# Fitting a minibinder to a putative 2-succinyl-6-hydroxy-2,4-cyclohexadiene-1-carboxylate synthase

This site mixes greasy leucine and aromatic side chains with arginines, lysine and polar amides. A binder must cover the nonpolar surface without stripping water from polar groups that it cannot pair. The target is a putative 2-succinyl-6-hydroxy-2,4-cyclohexadiene-1-carboxylate synthase from Secundilactobacillus, and the binder is a 71-residue, three-helix protein. All structures and outcomes here are model predictions, untested by experiment.

Target sequence: MKITTQTSQINVSHSGNGAPIWVLLHGFMGTEIDFEWLKPRLSGSVICPDLLGHGATVTQPETAFSMANQVEALHDMLGQLYPQNVTYNVVGYSMGGRVAIAFAAQYPDLIAHLFVESGRPGLASAQERADRQAHDAQLATQLETTGLTNFVDRWEALPLFATQRNLPAETQQRVRAGRLAQAPQLLAKSLREMGTGSQPDYWSSLATFTFPVTLITGQQDEKFTKLADAMMTTLPNAQHRVVTNAGHNVHLEQPEAFLDILTGGD

Starting binder: MKEYTLDEVLSDVALALVMEFDDDPVDEDGFDLAYKFYLQSVAYIRANGDSYSDDLSREEFRREMEEFFRR

This is the structural model for those sequences.
């Protein structure tokens, strides 16, 4: 369905009804289709938007794809779906994890439980931010120039991603089709304007997160497991769940363990 | 049959790290993963009957990836 915000026509999938209300945020080059398998497995309402520059979401050309604009578009969309005063279970993967943290920092009273899968609050050093922004801008230009098809074909075939084949073949085909249907120019704009170096640093905001936070990382993803451990030193009400036999994309590589974490399992 | 250049392979590795890992290949902690992607990309290119002539060691790859981003 499409929801008209001040800046965008947000493409969103909505399933189920009542509480709890789940908001599932995809990673870079993802779409709402990435969580299609999970929708029937969660009780309550499940909301999966296409983020700015992704999927079928259409944004006014003059609107920047900044983290601030992404957070406000998400807030506007949710307020139209749920005009009553409700709270959300927010689940963000990777880039979507950065969006989830930014949203929780701006709208803490709307958070029932924050789940961050392989996400980070940003880069604490101004030099790190500047360097990453320059690297992202260079890669964004390459994405605009070379397009997606040959890259996606080669990338998906690599042995390092073989464990991501745990989903049904139809679901894998839909995820792939979603990646290939996206506009390289809009993905490049997202990378330039909402990349890890281009967003605010939310490290200091973590101390204010009094709602429950669950950090989810794969054991084989040493970098993001260390980052989550560092976040745990600041988060006042959090747990960190490390999933065995999983890398960066836990929800694809160990889908049942991921589901158990969301639904209160150990 | 396509002949891949070093820059094409380095670009693909860097894009894969951003897309899959939200990560930078020149970051100290992400570098081992970037080198794994490089080795797998080269193997895939050759297995598909395409060509690539640069076999970089880990330290050569680190140097080339850092130089790629300085350009």

Each mutant is made from, and compared with, the best design so far, called the parent. Residues numbered above 71 belong to the target, as do Phe28 and Met29; all others named are the binder's.

## Asp24Gly

Asp24Gly leaves the binder's predicted affinity about unchanged. In the loop after helix 1, Asp24 rests against target Arg132 and hydrogen-bonds to His135. Glycine only grazes them, and the binder shifts position. These contacts appear dispensable here, but the parent stays.

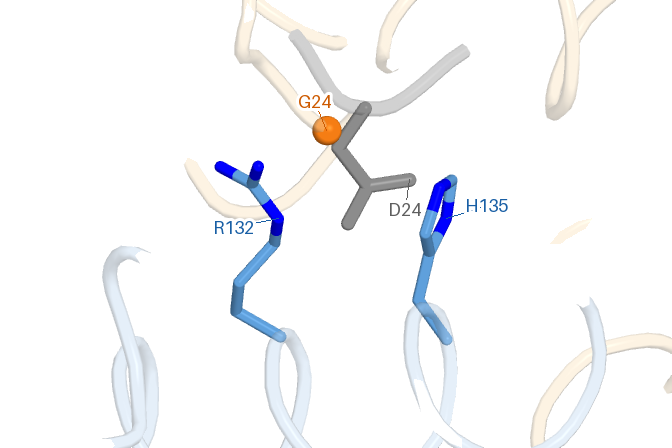
Asp24Gly beside target Arg132 and His135, with the old side chain in gray, the new one in orange and target residues in blue. Here and below, any dashes link polar atoms that lie close in one sampled model; the text goes by what most predictions agree on, which may be fewer bonds.

## Asp22Ala + Asp24Thr + Gln40Arg

Swap in Asp22Ala + Asp24Thr + Gln40Arg and the binder is predicted to be far weaker. No reliable bound arrangement emerges. In the parent, loop residue Asp22 forms salt bridges with target Arg98 and Arg132, while Gln40 on helix 2 hydrogen-bonds to the Leu160 backbone. Since Asp24 can be spared, those losses are the likelier suspects, though neither is isolated.

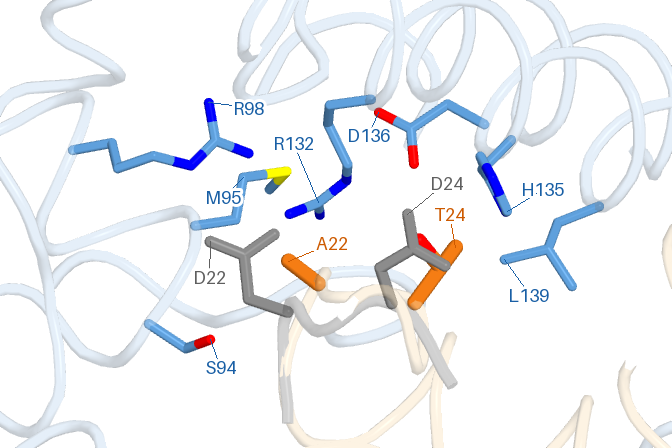
Asp22Ala and Asp24Thr near target Arg98, Arg132 and His135.

## Met19Tyr + Phe21Tyr + Phe37Glu

With Met19Tyr + Phe21Tyr + Phe37Glu, predicted affinity falls sharply. Again the complex cannot be modelled with confidence. On the parent's helix 1, Met19 nestles among target Phe28, Met29, Phe151 and Trp155, and Phe21 meets Phe161 and His248. Phe37 on helix 2 covers Leu158, Leu160 and Phe161. Adding hydroxyls and a charge to these largely greasy contacts is plausibly costly.

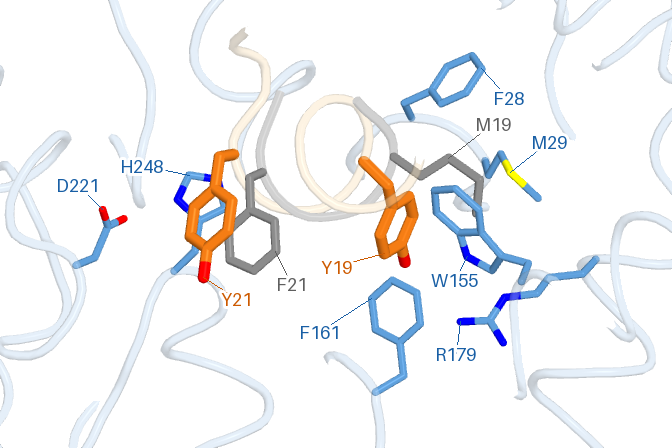
Met19Tyr and Phe21Tyr with target Phe28, Met29, Trp155, Phe161 and His248.

## Phe37Tyr + Gln40Ser + Phe68Glu

Phe37Tyr + Gln40Ser + Phe68Glu makes the design bind worse in the model. Tyr37 keeps both target leucines but loses Phe161, and the short Ser40 no longer reaches Leu160. On helix 3, Glu68 retains the backbone hydrogen bond to Gln138. Thinner coverage of the target loop around Leu160 may contribute.

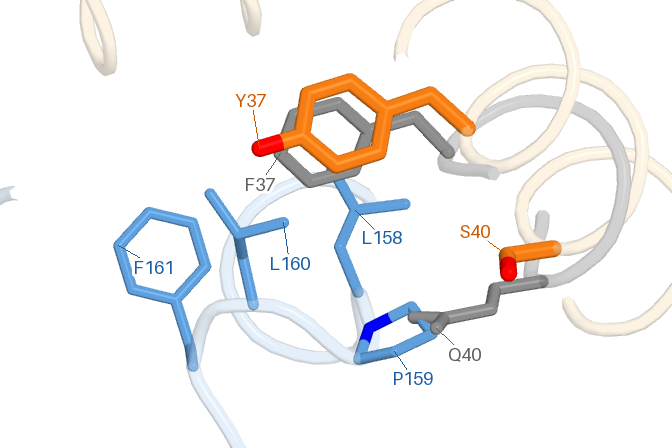
Phe37Tyr and Gln40Ser beside target Leu158, Pro159, Leu160 and Phe161.

## Ala16Ile

Swap in Ala16Ile and the expected result is a stronger binder. Alanine on helix 1 hardly reaches target Phe151 and Trp155, whereas isoleucine presses against both and Leu158. The larger hydrocarbon probably fills a hydrophobic gap. This mutant becomes the parent.

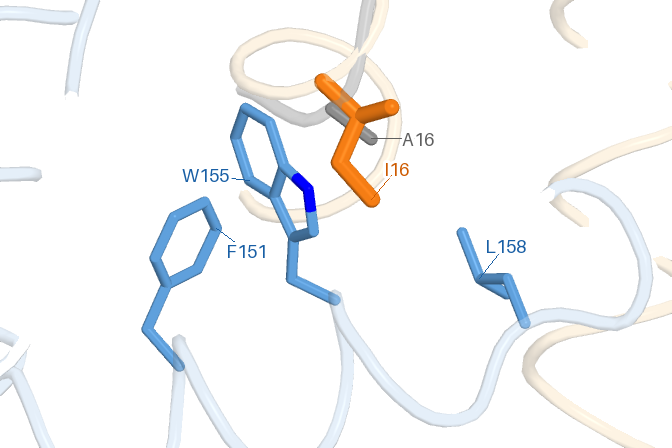
Ala16Ile with target Phe151, Trp155 and Leu158.

## Leu15Tyr

When Leu15Tyr goes into this parent, computed affinity falls. Leu15 on helix 1 lies against target Leu139 and Phe151. Tyrosine keeps both, adds Gln142 and Leu143, and hydrogen-bonds to the backbone of Leu139 and Leu143. Asp22 loses touch with Phe224, but the contacts offer no clear explanation. The mutation is dropped.

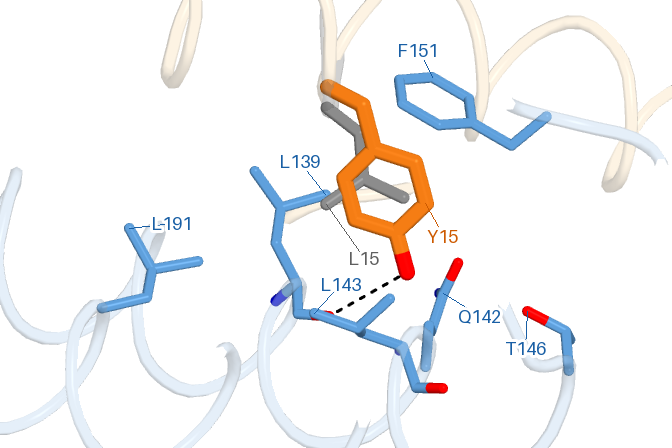
Leu15Tyr with target Leu139, Gln142, Leu143 and Phe151.

## Asp23Ala

Asp23Ala makes little difference to predicted binding. Alanine gives up this loop position's salt bridge to target Lys223, while the Asp22 backbone gains a hydrogen bond to that lysine. The new bond may compensate, or the salt bridge may be worth little in competition with water. The parent keeps Asp23.

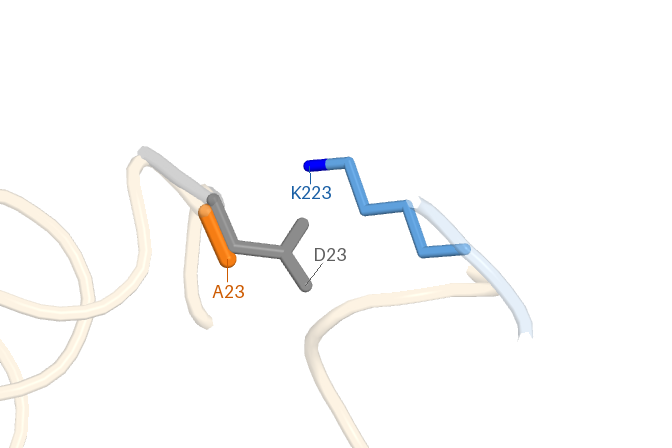
Asp23Ala beside target Lys223.

## Ala14Tyr + Leu15Trp + Val18His

Swap in Ala14Tyr + Leu15Trp + Val18His and the modelled binder ends up much weaker. All three original helix 1 residues touch target Leu139. Tyr14 turns to His135, Trp15 adds Trp155, and His18 hydrogen-bonds to Asp136. However, binder Ile16 and Met19 both lose Phe151, suggesting that the added bulk disturbs how the helix sits.

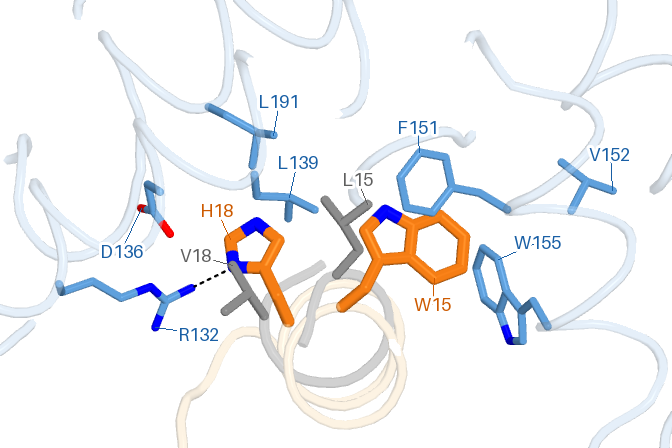
Leu15Trp and Val18His with target Asp136, Leu139, Phe151 and Trp155.

## Ala14Leu + Leu15Gln + Gln40Asn

With Ala14Leu + Leu15Gln + Gln40Asn, predicted affinity drops. Leu14 all but leaves target Leu139, and Asn40 slips away from Pro159. Gln15 keeps leucine's partners and hydrogen-bonds to the Leu139 backbone, but brings an amide onto greasy surface. Any of these could outweigh the extra packing that Met19 gains.

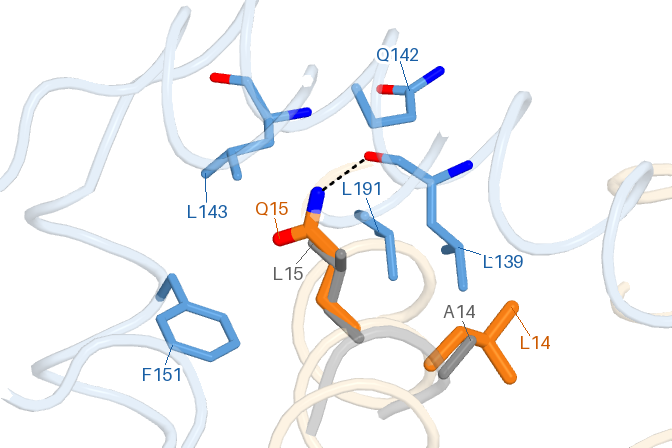
Leu15Gln and Ala14Leu with target Leu139 and Phe151.

## Val18Gln

Val18Gln makes the design bind less well in the prediction. Valine sits against target Arg132 and Leu139. Glutamine hydrogen-bonds to Arg132 and touches Leu191 but leaves Leu139, while Asp22 loses its packing against Thr196. The hydrogen bond probably does not repay the cost of burying an amide.

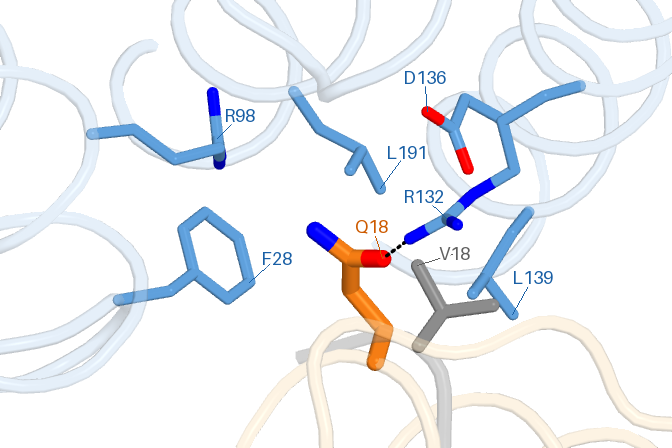
Val18Gln with target Arg132, Leu139 and Leu191.

## Phe68Ser

Swap in Phe68Ser and a weaker binder is predicted. The backbone hydrogen bond to target Gln138 survives, as it needs no particular side chain. What disappears is the ring's contact with Leu139, present in this parent, which suggests that covering this leucine from helix 3 is useful.

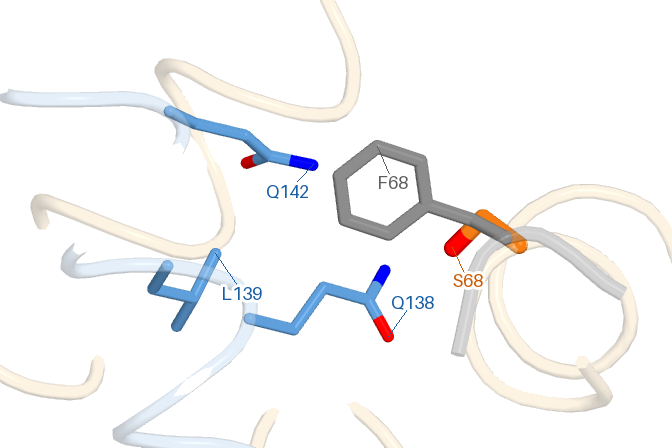
Phe68Ser with target Gln138, Leu139 and Gln142.

## Ser11Arg + Gly30Ser + Ser41Thr

When Ser11Arg + Gly30Ser + Ser41Thr goes in, predicted affinity rises. Ser11 on helix 1 scarcely reaches the target, whereas arginine lies along Gln142 and Thr146, despite the like charge of nearby Arg154. In the loop, Ser30 adds a hydrogen bond to Lys223 where glycine had no steady contact. Position 41 on helix 2 stays marginal. Arg11 and Ser30 are plausible contributors, but neither is tested alone. All three pass into the new parent.

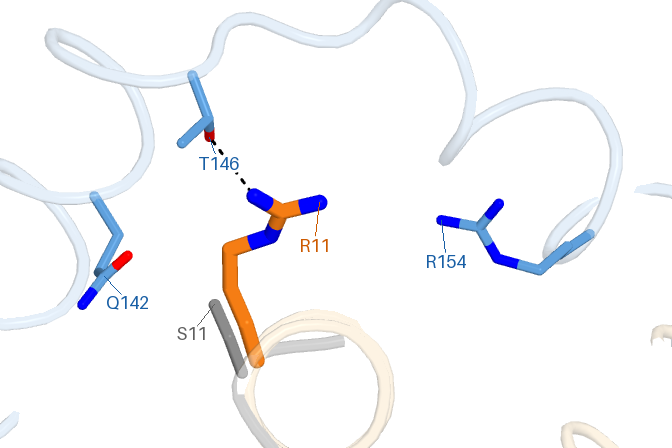
Ser11Arg with target Gln142, Thr146 and Arg154.

## Asp12Tyr + Asp29Tyr + Arg70Leu

Asp12Tyr + Asp29Tyr + Arg70Leu makes the modelled binding worse. Asp12 on helix 1 and Asp29 in the loop form salt bridges with target Arg154 and Lys223, respectively. The tyrosines stay in contact, and Tyr12 even hydrogen-bonds to Arg154, but neither supplies a charge. Position 70 has no steady contact either way, so lost charge pairing is a reasonable explanation.

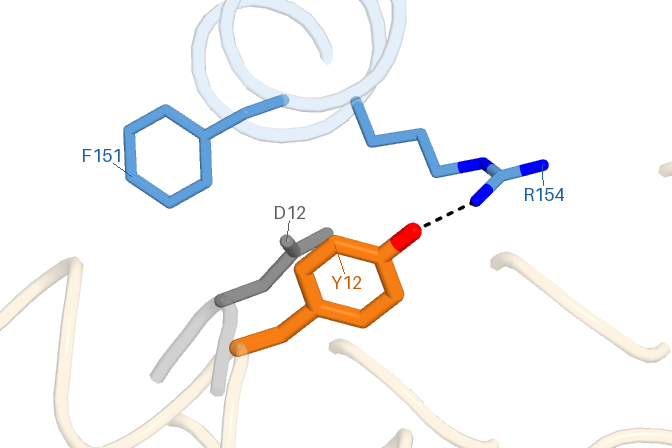
Asp12Tyr with target Phe151 and Arg154.

## Leu15Tyr + Phe37Val + Phe68Trp

Swap in Leu15Tyr + Phe37Val + Phe68Trp and the binder is predicted to be stronger. Tyr15 keeps leucine's contacts with target Leu139, Leu143 and Phe151, adds Gln142 and Leu148, and hydrogen-bonds to the backbone of Gln142 and Gly147. Trp68 trades a backbone hydrogen bond for broad contact with Gln138, Leu139 and Gln142. Val37 largely withdraws from Leu158 and Leu160, while Arg11 gains a hydrogen bond to Gln142.

Leu15Tyr alone was unfavorable in an earlier parent, where it had different backbone partners. Its new surroundings may seat it better, or the other mutations may supply the gain. All three are carried forward.

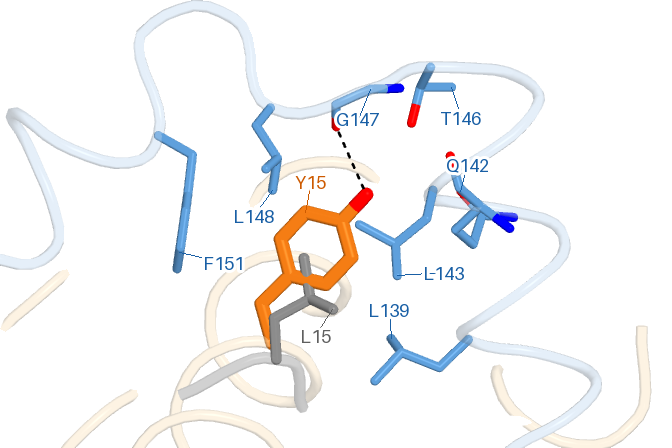
Leu15Tyr with target Leu139, Gln142, Leu143, Gly147, Leu148 and Phe151.

## Arg11Leu + Met19Leu + Asp24Tyr

With Arg11Leu + Met19Leu + Asp24Tyr, computed affinity declines. Leu11 loses target Thr146 and the hydrogen bond to Gln142. Leu19 keeps Phe28 and Met29 but exchanges Phe151 for Leu139 and Leu191, and Tyr24 gives up the hydrogen bond to His135. A branched leucine may fit less well than the longer, flexible residues it replaces, though the effects cannot be separated.

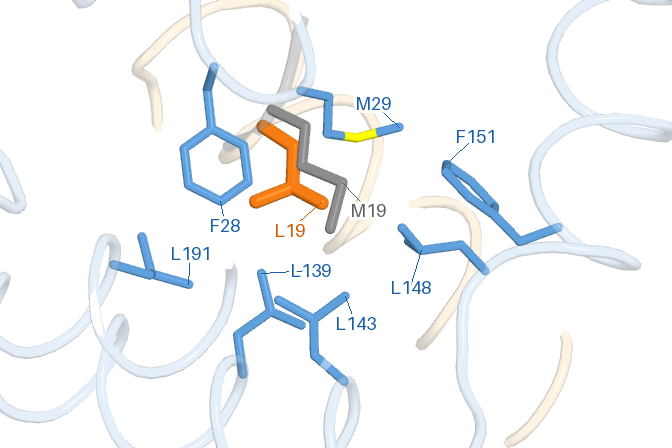
Met19Leu with target Phe28, Met29, Leu139, Phe151 and Leu191.

## Arg11Tyr + Asp24Lys + Arg71His

Arg11Tyr + Asp24Lys + Arg71His makes the design bind far worse in the model. Tyr11 touches target Leu139 and Gln142 but loses Thr146 and its hydrogen bond. Lys24 finds a salt bridge with Asp131, and terminal position 71 remains peripheral. Binder Tyr15 loses Leu148 and its backbone partners, so a neighboring ring may be dislodging it.

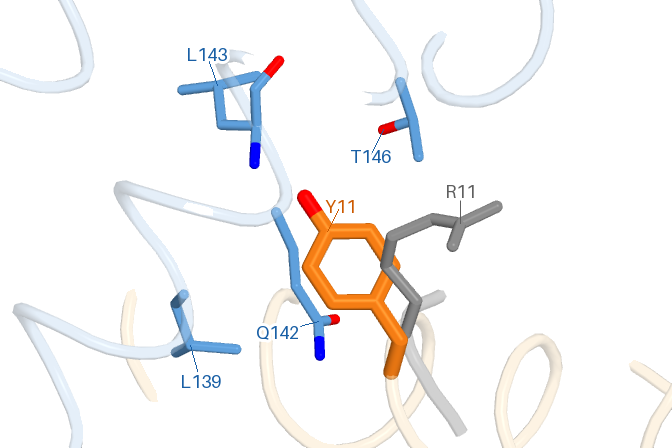
Arg11Tyr with target Leu139, Gln142 and Thr146.

## Asp12Tyr + Asp24His + Gln40Tyr

Swap in Asp12Tyr + Asp24His + Gln40Tyr and the expected result is a much weaker binder. Tyr12 abandons target Arg154 for Phe151, Trp155 and Leu158. His24 preserves aspartate's contacts, but Tyr40 loses the hydrogen bond to the Leu160 backbone. Arg11 and Tyr15 also lose hydrogen bonds, suggesting that the new packing comes at the expense of established polar pairs.

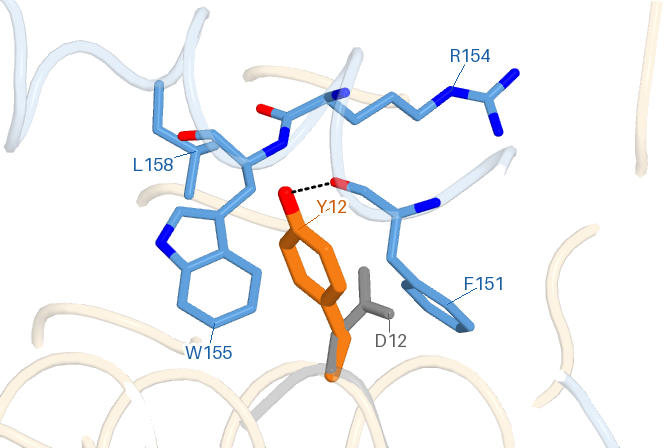
Asp12Tyr with target Phe151, Arg154, Trp155 and Leu158.

## Tyr4Trp + Asp24Ile + Arg71Leu

When Tyr4Trp + Asp24Ile + Arg71Leu goes in, predicted affinity falls steeply. Near the binder's N terminus, Trp4 still touches target Arg154 but lacks tyrosine's hydrogen bond. Ile24 likewise loses its bond to His135, while Leu71 settles against His135 and Gln138. Arg11 loses Thr146 and its bond to Gln142, and Tyr15 its bond to Gly147. The damage thus seems to spread beyond the mutated positions.

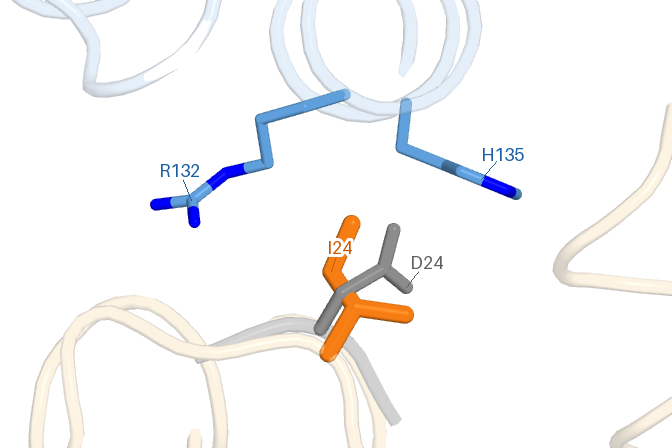
Asp24Ile beside target Arg132 and His135.

## The resulting design

The best design carries Ser11Arg + Leu15Tyr + Ala16Ile + Gly30Ser + Phe37Val + Ser41Thr + Phe68Trp. It is predicted to bind far better than the starting binder, with a confidently modelled interface.

Final binder: MKEYTLDEVLRDVAYILVMEFDDDPVDEDSFDLAYKVYLQTVAYIRANGDSYSDDLSREEFRREMEEWFRR

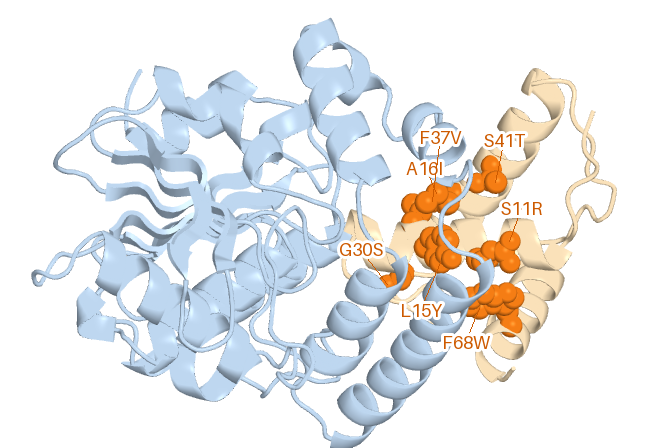
The final complex, with the target in pale blue, the binder in pale orange and side chains that differ from the start as orange spheres.

## What this target wants

The predictions favor a hydrophobic face on helix 1. The clearest single gain is isoleucine at binder position 16, against target Phe151 and Trp155. Nonpolar Val18 suits Leu139 and Leu191, and the best design retains Met19 against Phe28 and Met29, and Phe21 against Phe161. On helix 3, position 68 appears to want an aromatic ring over Leu139. Tyr15 depends on context, and position 37 can be small, at least alongside Tyr15 and Trp68.

Around this core, the models favor matched polar partners: Asp12 and Tyr4 for target Arg154, Asp22 for Arg98 and Arg132, Arg11 for Gln142, Asp29 and Ser30 for Lys223, and Gln40 for the Leu160 backbone. These preferences rest on combined mutations and are less certain. Asp23 and Asp24 can each be trimmed with little predicted effect in the parents tested, although every combination that replaces Asp24 fares worse.

The predictions argue against an amide at position 18, a small polar residue at 68, several bulky additions at once on helix 1, and trading established polar pairs for extra packing. A new contact is best judged by what the rest of the interface loses to make room for it.